# Substitutions in a minibinder against a putative competence-damage inducible protein

The target was a putative competence-damage inducible protein from Actinomycetaceae.

Target sequence: MARTDAVTHLPALIASLTERGRTIAVAESLTGGRVASAIVSVPGASACFQGGVVAYASEAKAVILGVSRARLEETGPVDGVVAEQMAAGVAKLFDADFAVATTGVAGPGSADGHEAGTVWIGIRTPQGTTSELFHFAGNRDEVRNAAVLEALGIIERASAK

Starting binder sequence: MKKVLKVEVEDSNGNEHYYEYEVEDTPESIIEAVKDFLEKLIERYDDEEVAEKILKIMKKHPKVKKITFIFPSKGGIMLRITFRLEDLEQ

In silico complex, binder last:
Amino acid sequence: MARTDAVTHLPALIASLTERGRTIAVAESLTGGRVASAIVSVPGASACFQGGVVAYASEAKAVILGVSRARLEETGPVDGVVAEQMAAGVAKLFDADFAVATTGVAGPGSADGHEAGTVWIGIRTPQGTTSELFHFAGNRDEVRNAAVLEALGIIERASAK
Amino acid sequence: MKKVLKVEVEDSNGNEHYYEYEVEDTPESIIEAVKDFLEKLIERYDDEEVAEKILKIMKKHPKVKKITFIFPSKGGIMLRITFRLEDLEQ
């Protein structure tokens, strides 16, 4: 499937962003830094990658990324608006053109009122911020890895426009 | 108000399928379209368990703009199923 090639496409993404003078940042919860790790594994990533935040605790999302405390109280951290605010917040923090955010339940078991495998991915672009809902099958490690691949694919597609 | 529910299926064998349903912007109308699609999914992949899981999740998020399911099915096939709810364009 096209998303399983997202890591293979990273060097081309980095080169394209660099040539266009565009920058990226990431905000991670369940993925725990794996999106950032994949990006920095590419030589030359520093030319476009500004950095990232792992905001694992709900309060960290508010304090560091500016996610609405009212929204977190209403919906919990696994929510489309929370993912959007994480992406917008990290884009602002690093002054990045594009940002992707991950928040969800890796498992085992349910958390925050959602089944394991429930993941929201937010994307911030110069045109605005949106989010997508995914449900991945698999164990904790498989869910986290799948979320990384989808996040990388989303930033690739969003930045190509 | 009228919407379009679009469903895209991609499997690990490279097969792709596409469905559209004109729906009212209500959970009941949207879920009826989801159920119709899931009958077709069961016919093609012979996997009621996957269909039941998808239905359960869709009932919790009937108006979400886009949701993607990535599930294993019978025979070692991986399914990627994307639902999009869009405004009806004339």

All structures and effects on binding described here were predicted by a model, and none was measured.

## 1. K60L

In the starting binder, the first parent, K60 on helix 2 formed a salt bridge with the target's E115. The K60L mutant was predicted to bind about as tightly, and the parent was kept. Leucine made no consistent contact with the target, which suggests that the salt bridge had contributed little.

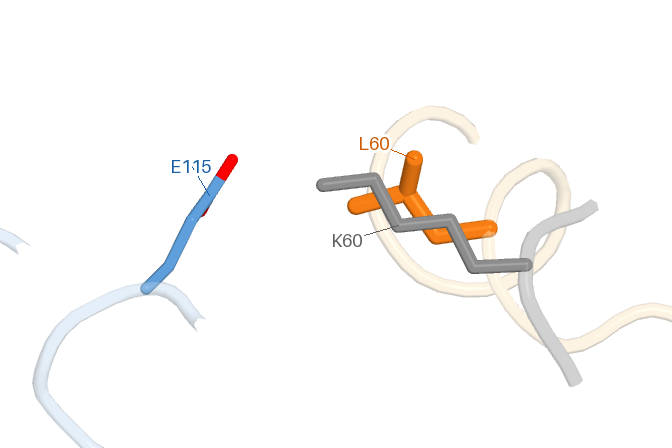
K60L beside the target's E115, with the old side chain in gray, the new one in orange and the target in blue. In every panel, a dashed line is a polar contact in that particular model; the text goes by what most predictions agree on, which may be fewer bonds.

## 2. T68L

T68L altered binder strand 3, where T68 formed backbone hydrogen bonds with the target's L133 and H135 and rested against its F134. The mutant came out far behind in the prediction and was dropped. The model could not place it reliably on the target. Threonine branches at its beta carbon, which favors an extended backbone, so leucine may have supported the pairing of binder and target strands less well.

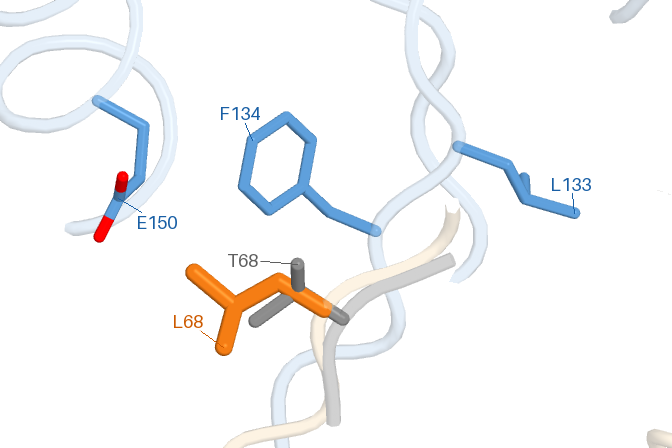
T68L superimposed on the parent's pose, with target residues L133, F134 and E150.

## 3. R80I

On binder strand 4, R80 formed a salt bridge with the target's E150 and touched its M1 and R3, despite sharing a positive charge with R3. R80I was less likely to bind, by the model, and was not kept. Its position on the target was uncertain, but isoleucine cannot form a salt bridge, and that loss plausibly outweighed any relief from repulsion.

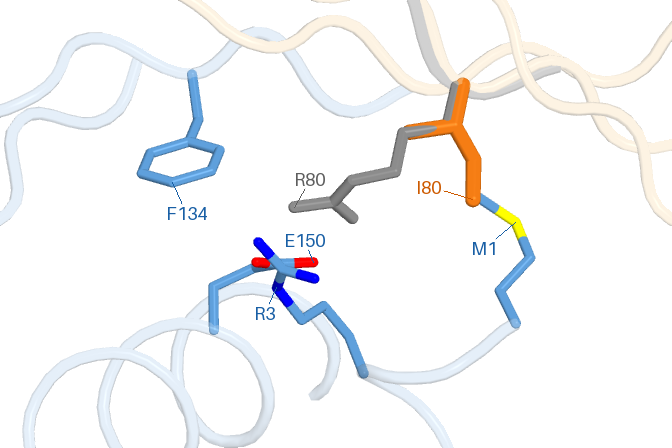
R80I overlaid on the parent's pose, with target residues M1, R3, F134 and E150.

## 4. F71Y

F71Y added a hydroxyl to a ring on binder strand 3 that lay against the target's H135 and A137. The mutant was predicted to bind much more tightly and became the parent. Y71 preserved those contacts and hydrogen-bonded to H135, a likely source of the gain. Elsewhere, the binder's I57 and K60 settled against the target's E115, while its K66 lost nonpolar contact with the target's E132.

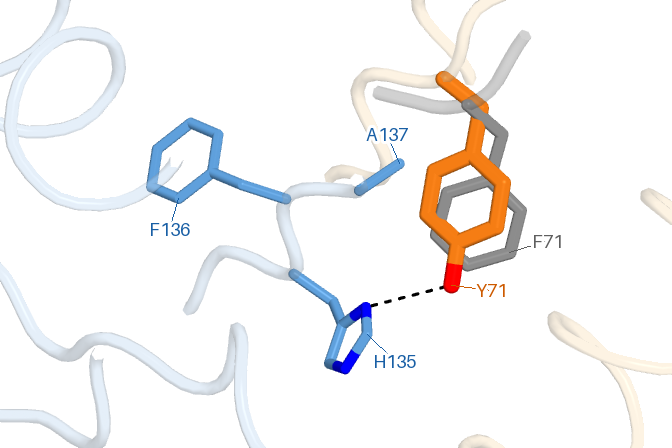
F71Y with target residues H135, F136 and A137.

## 5. T68E

T68E placed a negative charge on binder strand 3, where threonine paired through its backbone with the target's L133 and H135 and touched F134. By the model, this mutant was far less likely to bind, and T68 stayed. Glutamate retained those contacts but sat near the target's E132, probably repelling it. Since uncharged leucine had also fared badly, threonine's compact, branched shape may have mattered too.

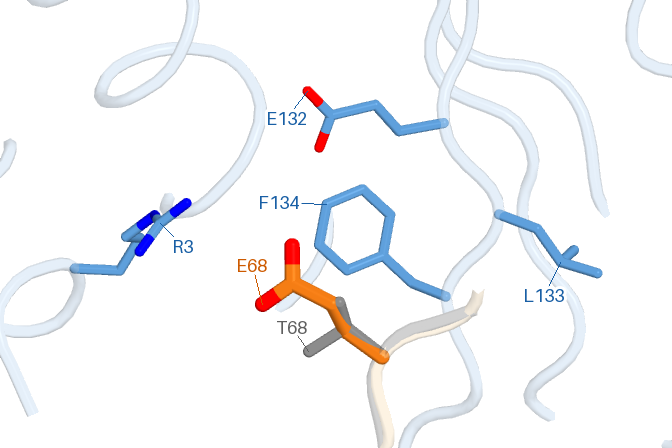
T68E with target residues R3, E132, L133 and F134.

## 6. K60R

K60R exchanged one positive side chain for another on binder helix 2, where K60 now both leaned on the target's E115 and formed a salt bridge with it. The prediction was essentially unchanged, so the parent stood. Arginine reproduced lysine's interactions. Together with K60L, this pointed to a tolerant position.

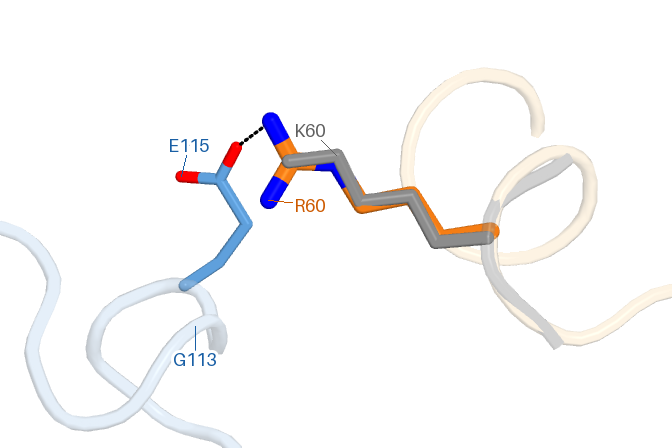
K60R near the target's G113 and E115.

## 7. I70M

The binder's I70, on strand 3, made backbone hydrogen bonds with the target's H135 and A137 and nestled against F136 and E150. I70M was predicted to bind more weakly and was set aside. Methionine held the backbone bonds and the contact with F136 but lost the one with E150. Its flexible, unbranched chain probably filled this spot less snugly.

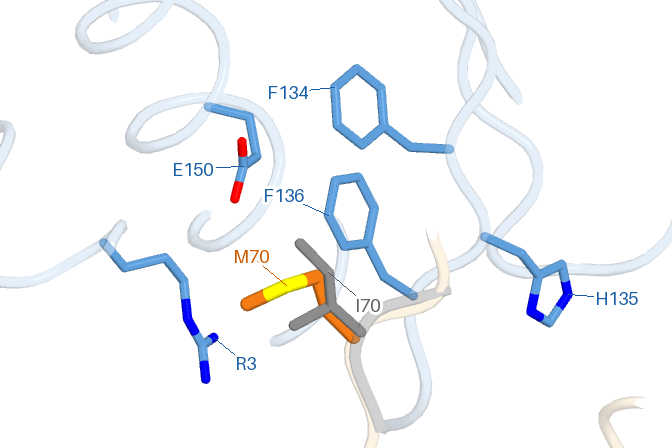
I70M among target residues R3, F134, H135, F136 and E150.

## 8. K66N

K66N put a shorter, neutral side chain on binder strand 3, where K66 formed a salt bridge with the target's E132. It came out behind in the prediction, and lysine was retained. Asparagine lost the salt bridge and only grazed the target's L133. This charge pair, right beside the paired strands, appeared to matter more than the one at binder position 60.

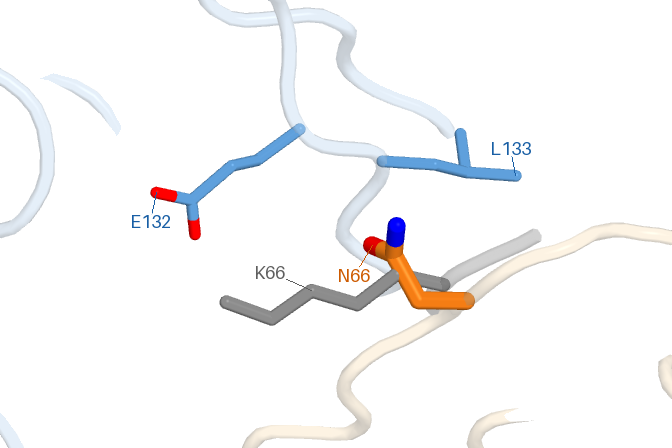
K66N with the target's E132 and L133.

## 9. I67P

I67, the next residue along binder strand 3, lay against the target's L133. With I67P, predicted binding was much weaker, and the mutant was discarded. Proline still touched L133, but the binder lost the salt bridge from K66 to the target's E132 and the hydrogen bond from Y71 to the target's H135. Proline restricts the backbone and lacks an amide hydrogen, so it probably distorted the strand well beyond its own position.

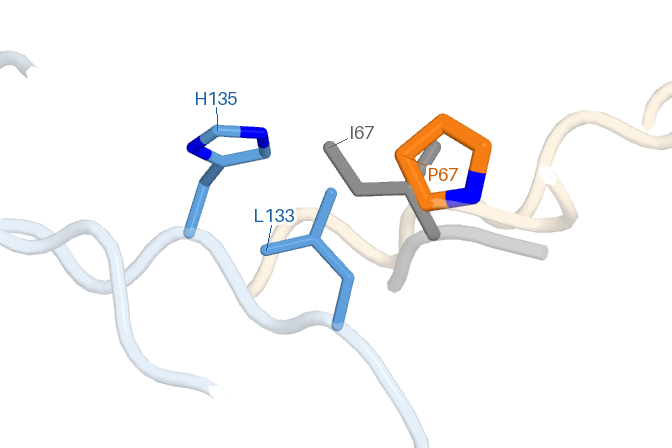
I67P with the target's L133 and H135.

## 10. H61Y

H61Y enlarged a binder loop residue that only brushed the target's H114 and L133. The mutant came out ahead in the prediction and became the parent, now carrying H61Y+F71Y. Tyrosine pressed against H114 and hydrogen-bonded to it. Its longer reach likely closed a gap to this target loop that histidine had barely spanned.

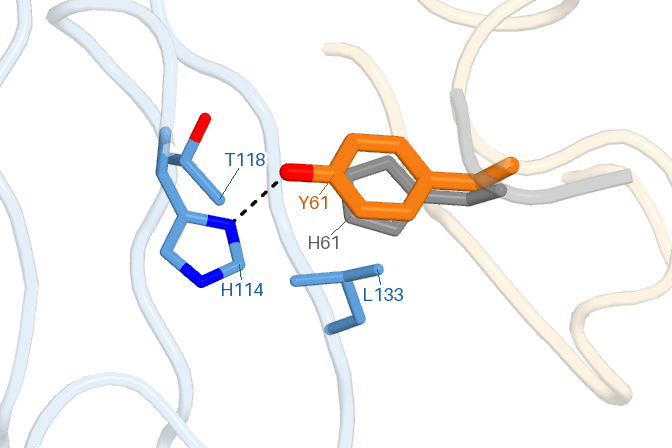
H61Y with target residues H114, T118 and L133.

## 11. K56Y

In this parent, K56 on binder helix 2 formed a salt bridge with the target's E115. K56Y finished roughly level in the prediction and was not carried forward. Tyrosine lay against E115 without pairing charges. Either the ring's contact compensated for the salt bridge, or neither interaction counted for much.

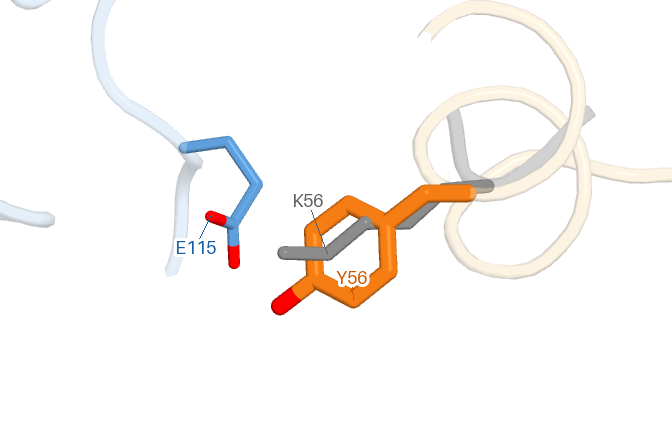
K56Y beside the target's E115.

## 12. R80F

R80F introduced an aromatic ring on binder strand 4, where arginine formed a salt bridge with the target's E150, touched its R3, and lay near the positive charges of R3 and R157. The mutant was predicted to bind far more weakly, and R80 remained. Phenylalanine kept only the contact with R3. As with isoleucine, losing the attraction to E150 seemed to cost more than removing the repulsion saved.

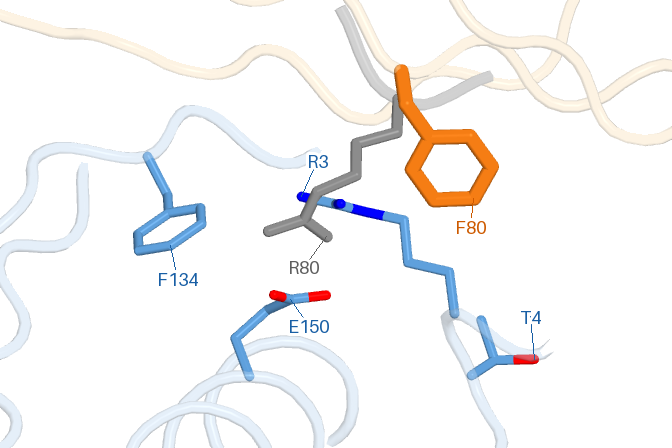
R80F with target residues R3, T4, F134 and E150.

## 13. F69L

The ring of F69, on binder strand 3, rested on the target's H135. F69L was much less likely to bind, by the model, and was dropped. Leucine still touched H135, and the binder's Y61 gained contact with the target's L133, so the contacts did not explain the result. A flat ring may have fitted histidine better or helped support the binder's own fold.

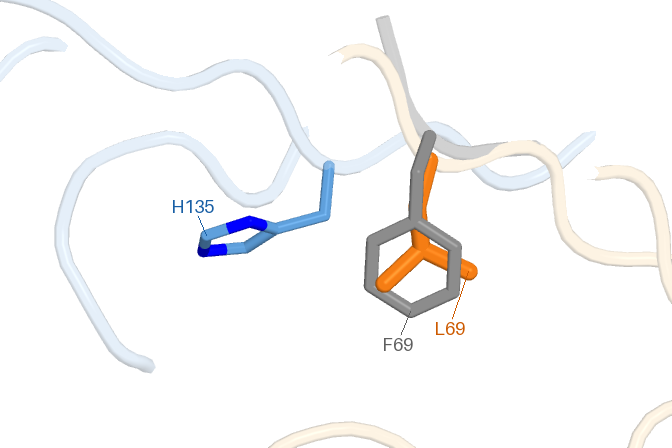
F69L next to the target's H135.

## 14. Y71F

Y71F removed the hydroxyl from the binder's Y71, which hydrogen-bonded to the target's H135 and lay along H135, F136 and A137. This reversion fell far behind in the prediction, so tyrosine stayed. Phenylalanine lost the hydrogen bond and the F136 contact, although the binder's Y61 and V64 gained contacts with the target's L133 and W120, respectively. The result agreed with mutant 4, again suggesting that a polar tip was valuable here.

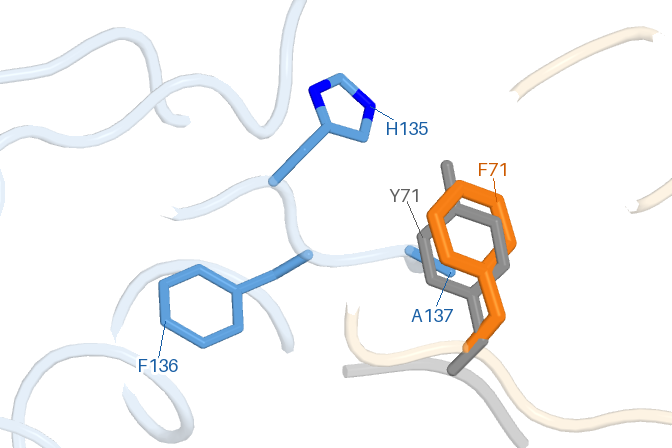
Y71F with target residues H135, F136 and A137.

## 15. I67Q

I67Q placed a polar amide on binder strand 3, where isoleucine touched the target's L133. The mutant was predicted to bind much more tightly and became the parent.

Glutamine stayed against L133 and added a hydrogen bond to the target's H135. The binder's Y61 gained contacts with L133 and H135, and its V64 with the target's W120. Meanwhile, the binder's I57 lost contact with the target's E115, and its Y71 no longer hydrogen-bonded to H135. Glutamine may have taken over as that histidine's polar partner while letting the neighboring binder loop settle closer.

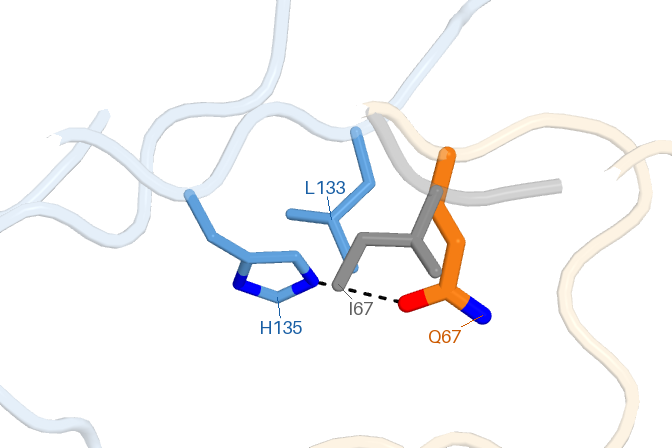
I67Q with the target's L133 and H135.

## 16. Y71R

Y71R replaced the tyrosine on binder strand 3, which still lay along the target's H135, F136 and A137. By the model, the mutant was about as likely to bind, and the parent was kept. Arginine touched only A137, and the binder's P72 lost its contact with that residue. The contacts did not explain this tolerance, though position 71 may have mattered less once the binder's Q67 supplied the hydrogen bond to H135.

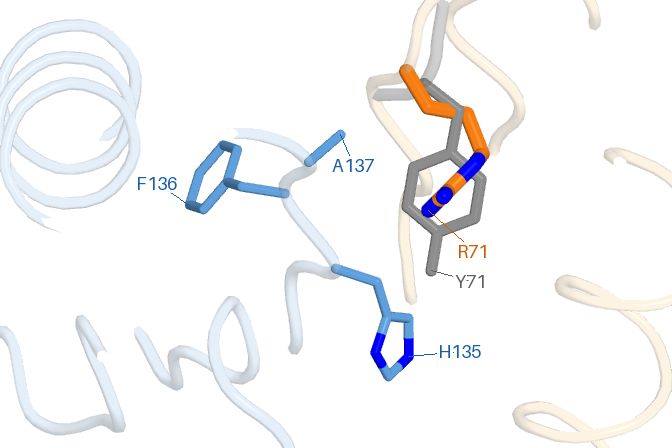
Y71R with target residues H135, F136 and A137.

## The best design and what the predictions favor

The best design was mutant 15, carrying H61Y+I67Q+F71Y. It came out far ahead of the starting binder in the prediction, and its interface was modelled with confidence.

Final binder sequence: MKKVLKVEVEDSNGNEHYYEYEVEDTPESIIEAVKDFLEKLIERYDDEEVAEKILKIMKKYPKVKKQTFIYPSKGGIMLRITFRLEDLEQ

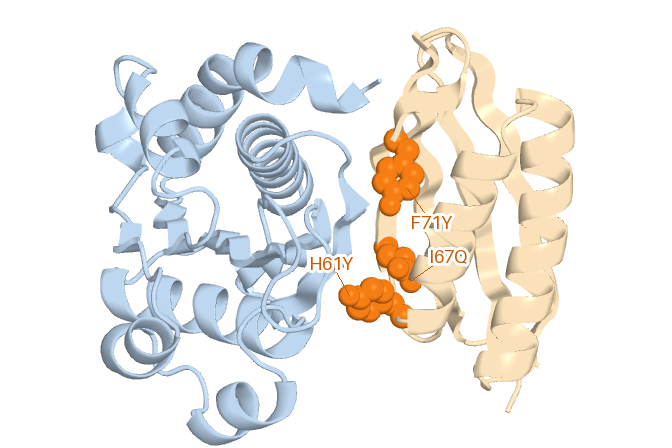
The final complex, with the target in pale blue, the binder in pale orange and the side chains of H61Y+I67Q+F71Y as orange spheres.

The predictions favor a binder whose strand 3 pairs with the target's backbone from L133 to A137, through binder positions 66, 68 and 70. Beta-branched T68 and I70 suit that strand. Around the target's H135, they favor an aromatic ring at binder position 69 and a hydrogen-bonding partner, supplied by Q67 in the best design. At binder position 71, tyrosine outperformed phenylalanine before Q67 was present, and arginine was tolerated afterward. A tyrosine at binder position 61 extends the interface to the target's H114, while positive charges at 66 and 80 match the target's E132 and E150.

The predictions argue against proline at binder position 67, leucine or glutamate at 68, leucine at 69, methionine at 70, and giving up the charge at 66 or 80. Binder positions 56 and 60, near the target's E115, accepted the substitutions tried with little change in predicted binding.